Researcher: The site on ClpS, the ATP-dependent Clp protease adapter from the Rhizobium/Agrobacterium group, mixes greasy side chains with charged ones. A binder has to cover the first kind without stranding the second away from water. Here is the target: MANGTTVKPKTITTPKLERPKLYKVILFNDDYTPREFVTLVLKVVFRIGEDAGHRVMMTAHRLGSCVVIVCAKDIAETKVTEAMDLAKEAGFPLMFKAEPEE

And here is the starting nanobody: QVQLQESGGGLVQAGGSLRLSCAASGSIFRIMFAGWYRQAPGKQRELVAHSGEDGSSKYADSVKGRFTISRDNAKNTVYLQMNSLKPEDTAVYYCNAIVEDESGYYGSYWGQGTQVTVSS

Numbering runs sequentially along each chain, not by an antibody scheme. How do the two meet?

Modeller: Every structure and outcome here is a computed prediction, untested by experiment. The binder's M32, F33, I98 and Y106 lie against helical target residues including F37, L40, V44 and L86. Its K58 pairs with the target's E36, and its S108 hydrogen-bonds to E89. Framework residues reach the target's A90 and F92.

Researcher: True or false: Y106V, in CDR3, is predicted to bind less tightly than the starting design.

Modeller: True, far less tightly. The tyrosine rests against the target's V44 and R47, and with valine the model cannot place the binder with confidence. A short, branched side chain probably cannot span the distance the ring does.

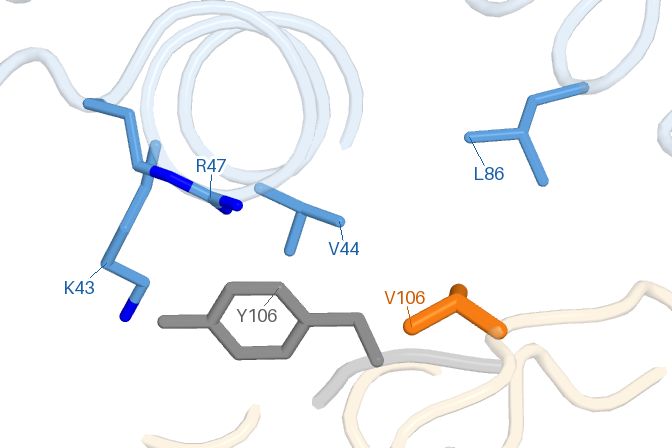
Y106V near target K43, V44, R47 and L86, with the old side chain gray, the new one orange and target residues blue. Only one of the repeated predictions is pictured each time, with dashes for its possible hydrogen bonds; some don't hold up in repeat predictions, and the text doesn't count them.

Researcher: Claim: F33W, in CDR1, makes a better predicted binder. Agree or disagree?

Modeller: Agree, it is expected to bind better. Tryptophan keeps phenylalanine's contacts with the target's F37 and L40 and adds F92, although the binder's Y106 loses touch with R47. The larger ring seems to cover more of this hydrophobic patch. This design becomes the running best.

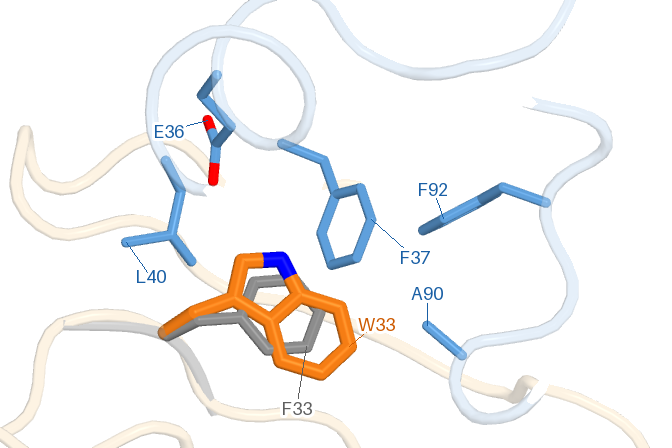
F33W with target F37, L40 and F92, the old binder laid onto the new pose.

Researcher: Rate M32E, also in CDR1, as positive, negative or null for predicted affinity.

Modeller: Negative, most likely. Methionine touches the target's L40, K43 and V44. Glutamate keeps L40 and forms a salt bridge with K43, but gives up V44. In this design, the new charge pair apparently does not repay the lost nonpolar contact.

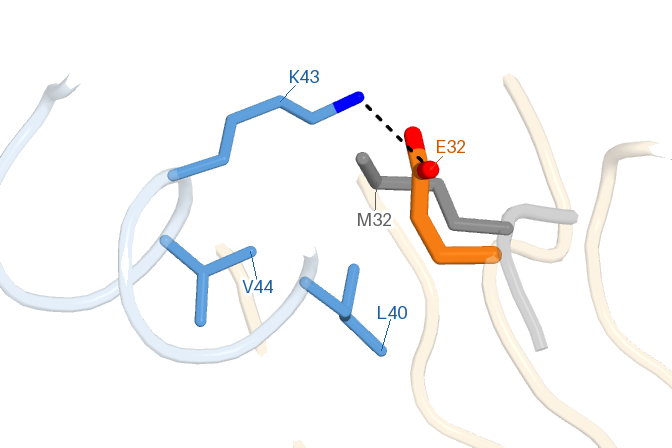
M32E beside target L40, K43 and V44.

Researcher: In short, what is the expected effect of S108G, in CDR3?

Modeller: It is expected to diminish binding greatly. Serine hydrogen-bonds to the target's E89, which glycine only grazes. The binder's W110 gains a bond to the E89 backbone, but its S56 loses one to E36, and other contacts loosen. The hydroxyl may anchor this edge, and glycine may also make the backbone too flexible.

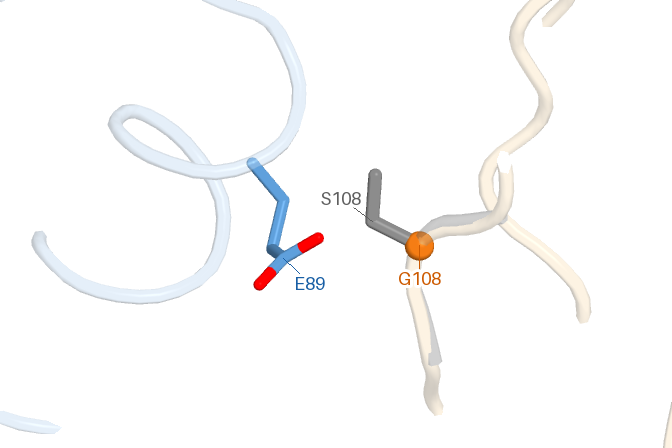
S108G near target E89, the old binder laid onto the new pose.

Researcher: Would R30S, in CDR1, change predicted binding relative to the running best?

Modeller: No, essentially not. Arginine sits near the target's K43, another positive charge, while serine makes no lasting contact. The repulsion is probably weak to begin with, so removing it earns nothing. R30 stays.

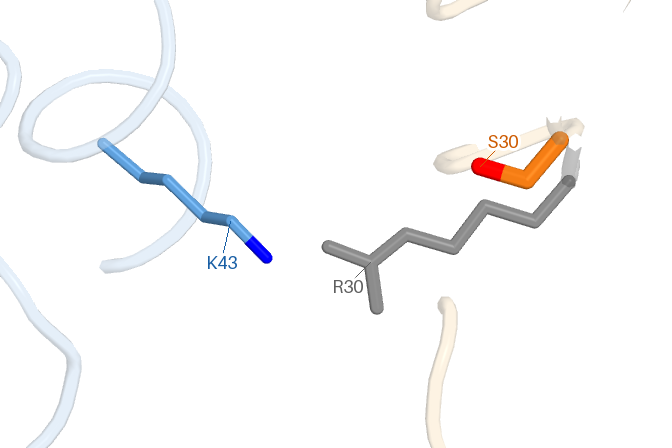
R30S near target K43.

Researcher: True or false: Y105G, in CDR3, would boost predicted affinity.

Modeller: False; it stays about level. Neither residue engages the target consistently, which may be why this ring is dispensable while its neighbour at 106 is not. The substitution is not kept.

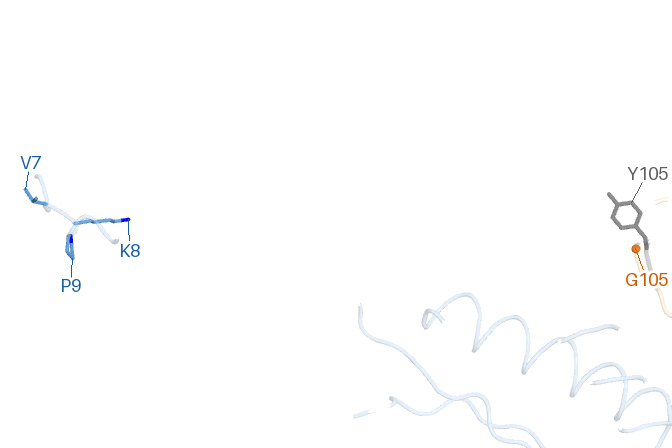
Y105G with target V7, K8 and P9.

Researcher: True or false: S51Q and G52S in CDR2, with G107A in CDR3, give weaker predicted binding than the running best.

Modeller: True, it is weaker. None of the original residues has a persistent target contact. Of the replacements, only S52 makes one, against the target's E36, and the binder's S56 loses its hydrogen bond to that glutamate. Crowding is plausible, but the three substitutions cannot be separated.

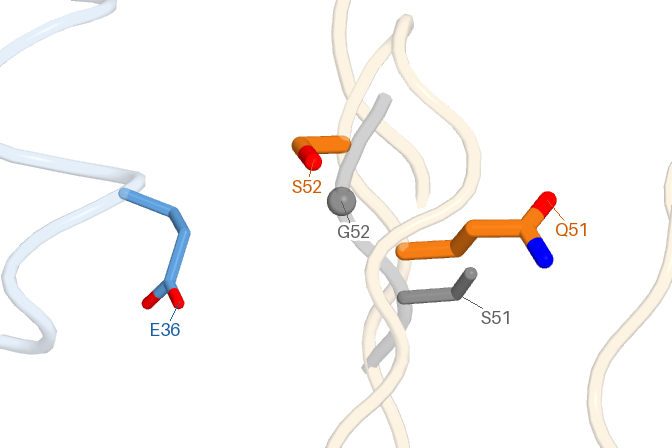
G52S and S51Q near target E36.

Researcher: Claim: S51V in CDR2, with Y105P and Y106N in CDR3, beats the running best. Agree or disagree?

Modeller: Disagree; it is predicted to bind far worse. Position 51 stays clear of the target. Proline now touches the target's V44, but asparagine at 106 loses the tyrosine's hold on it. That echoes Y106V, though the other substitutions could share the blame.

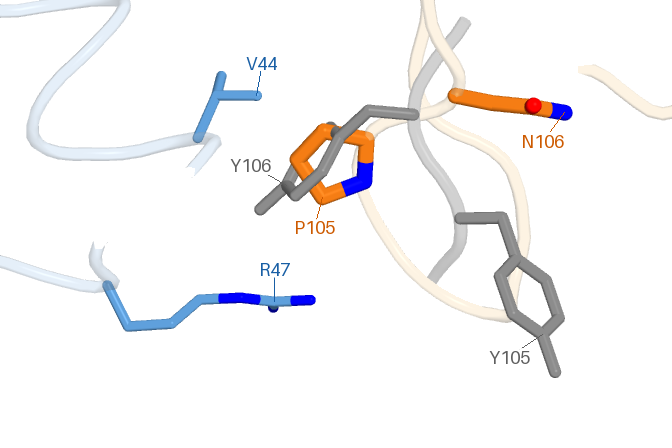
Y105P and Y106N near target V44 and R47, the old binder laid onto the new pose.

Researcher: Is I98V, in CDR3, positive, negative or null for affinity?

Modeller: Strongly negative, by the prediction. In the running best, isoleucine lies against the target's L40. Valine does too, but the whole binder shifts. The contacts alone do not explain so large a loss; perhaps the missing methyl group spoils a snug hydrophobic fit.

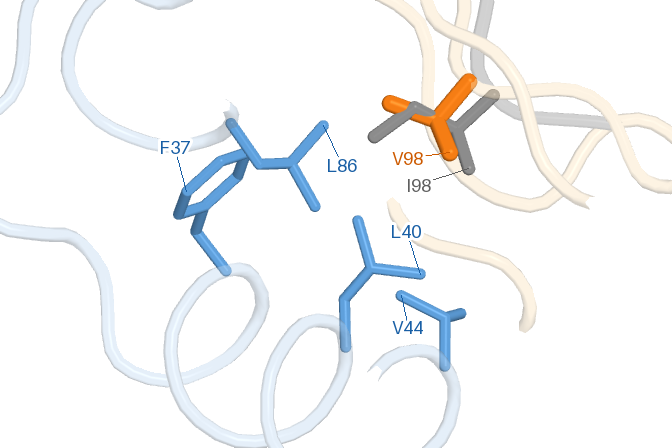
I98V among target F37, L40, V44 and L86.

Researcher: What is Y106Q, in CDR3, expected to do to binding?

Modeller: Diminish it severely. The tyrosine leans on the target's V44, and with glutamine no reliable binding arrangement emerges. Glutamine offers length and hydrogen bonding, so its failure alongside valine's suggests that the broad ring matters.

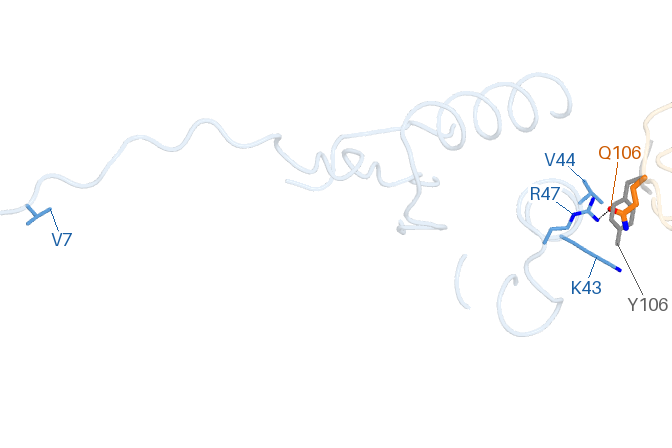
Y106Q near target K43, V44 and R47.

Researcher: Would G52I, in CDR2, leave the binder binding any differently?

Modeller: Yes, more weakly in the model. Isoleucine presses against the target's E36, where glycine made no contact, and the binder moves. Despite some new contacts, it loses the S56 hydrogen bond to E36, as in the design containing G52S. A side chain here seems to intrude on that glutamate.

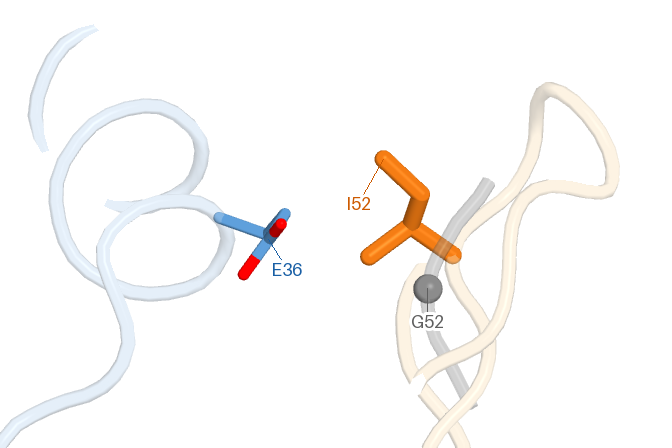
G52I beside target E36.

Researcher: True or false: G52K, at the same position, would raise affinity.

Modeller: False; predicted affinity falls sharply. Lysine might in principle pair with the target's E36, yet the model finds no convincing way to dock this design. Every replacement of G52 so far is consistent with too little room, or with a backbone shape that needs glycine.

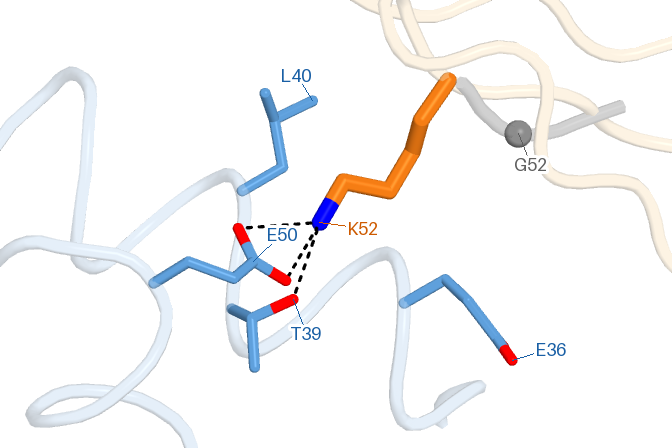
G52K near target E36, T39, L40 and E50.

Researcher: True or false: E100I, in CDR3, binds less tightly than the running best.

Modeller: False; it is predicted to bind more tightly. Glutamate has no regular partner, whereas isoleucine meets the target's V44. The binder resettles, and its Y106 gains the target's V45 and L86 plus a hydrogen bond to E82. Its R30 also moves away from K43. Replacing a charge with a nonpolar group may let the loop sit closer to the hydrophobic surface. This is now the running best.

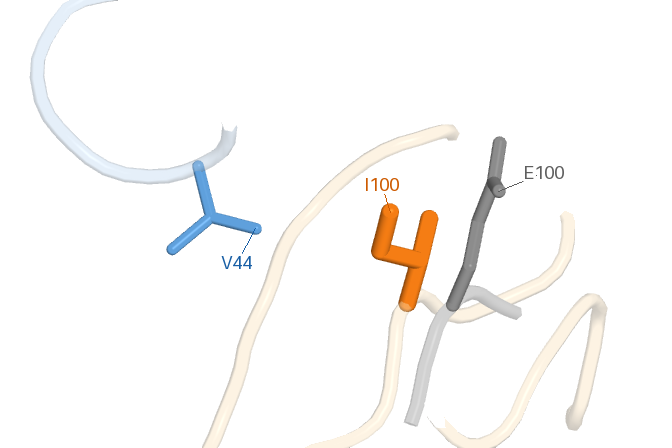
E100I beside target V44.

Researcher: Claim: W33F in CDR1, with I98L and S108R in CDR3, makes a better binder. Agree or disagree?

Modeller: Disagree; predicted binding is far worse, with no dependable placement. In the running best, W33 touches the target's E36, F37, L40 and F92, I98 touches F37, L40 and L86, and S108 bonds to E89. Each position is sensitive on its own, so the loss cannot be pinned on one.

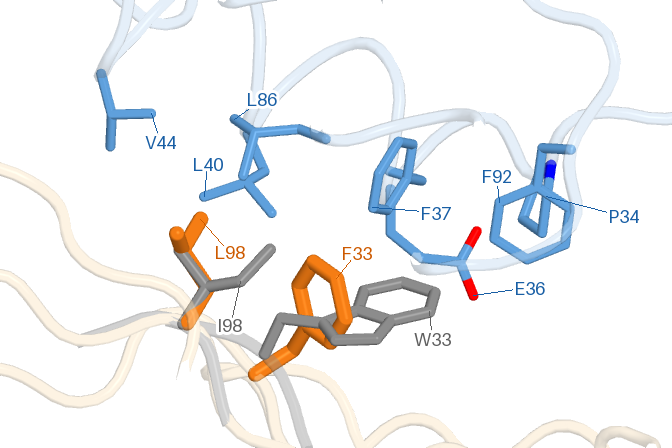
W33F and I98L near target F37, L40, L86 and F92, the variant laid onto the earlier design's pose.

Researcher: Rate W33F in CDR1, with I100D and Y106W in CDR3, as positive, negative or null.

Modeller: Very negative for predicted affinity. Phenylalanine keeps the hydrophobic partners of W33 but drops the target's E36, and aspartate lets go of V44. Tryptophan at 106 retains the tyrosine's neighbours, trading the E82 hydrogen bond for one to the V44 backbone. Salt bridges from the binder's E53 to K43 and K58 to E36 vanish, and like charges draw together. With both earlier gains undone, tryptophan's own effect is unknown.

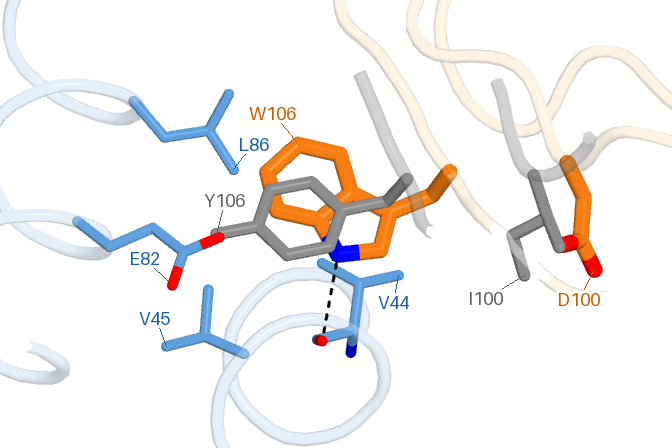
Y106W and I100D near target V44, V45, E82 and L86.

Researcher: Briefly, what is expected from D54S and K58G in CDR2, with D101L in CDR3?

Modeller: They are expected to enhance binding. Aspartate 54 has no stable contact, but serine hydrogen-bonds to the target's E36 through both side chain and backbone, and the binder's E53 adds a backbone bond. The K58–E36 and E53–K43 salt bridges go, while position 101 stays off the target. Removing a negative charge may let CDR2 approach E36, though no substitution is isolated. All three enter the running best.

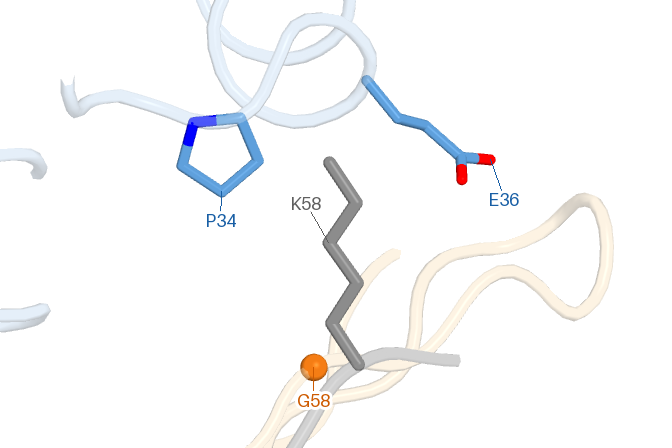
K58G near target P34 and E36.

Researcher: Would M32E, in CDR1, alter binding in this background?

Modeller: No, the prediction is essentially unchanged. Glutamate again keeps the target's L40 and forms a salt bridge with K43. Here methionine touches only those two, so there is no V44 contact to lose, which may explain why the earlier penalty disappears. M32 stays.

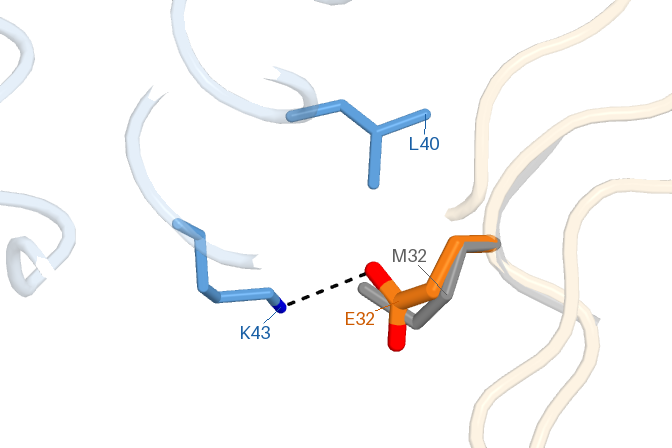
M32E with target L40 and K43.

Researcher: True or false: S57T, in CDR2, would boost affinity.

Modeller: False; predicted affinity holds level. Neither residue settles against the target. The binder's E53 moves from the like-charged target E50 into a salt bridge with K43, without evident benefit. The running best stands.

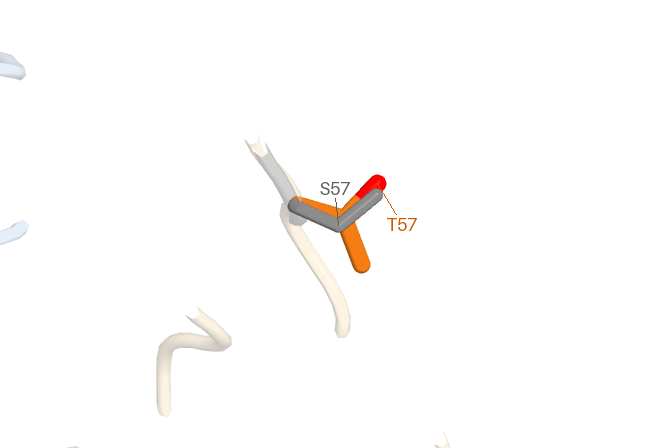
S57T, with no target residue close enough to be drawn.

Researcher: Which design is best overall?

Modeller: The one carrying F33W, D54S, K58G, E100I and D101L. It is predicted to bind far better than the start, with a confidently modelled interface. Its sequence is: QVQLQESGGGLVQAGGSLRLSCAASGSIFRIMWAGWYRQAPGKQRELVAHSGESGSSGYADSVKGRFTISRDNAKNTVYLQMNSLKPEDTAVYYCNAIVILESGYYGSYWGQGTQVTVSS

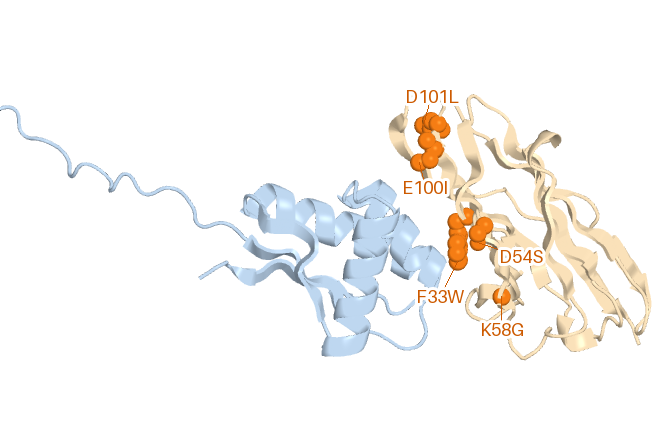
The final complex, with the target pale blue, the binder pale orange and side chains that differ from the start as orange spheres.

Researcher: So what does this target want from a binder?

Modeller: The predictions favor well-fitted hydrophobic side chains across its helices. That means tryptophan at binder position 33, over the target's P34, F37, L40 and F92, and isoleucine at 98, against L40 and L86. Tyrosine at 106 covers V44, V45 and L86 and bonds to E82. Isoleucine is favored over glutamate at 100, although its own V44 contact does not persist in the final model. The binder's framework completes the cover, with Y37 on the target's A90 and L47 on F92.

For the target's glutamates, the predictions favor neutral hydrogen-bond donors: the binder's S54 and S56 for E36, and S108 and W110 for E89. Adding a salt bridge to the target's K43 brings no predicted gain, and binder positions 30, 57 and 105 tolerate the single substitutions tried. The changes to avoid are shrinking I98, losing the ring at 106 or the serine at 108, and putting a side chain on G52.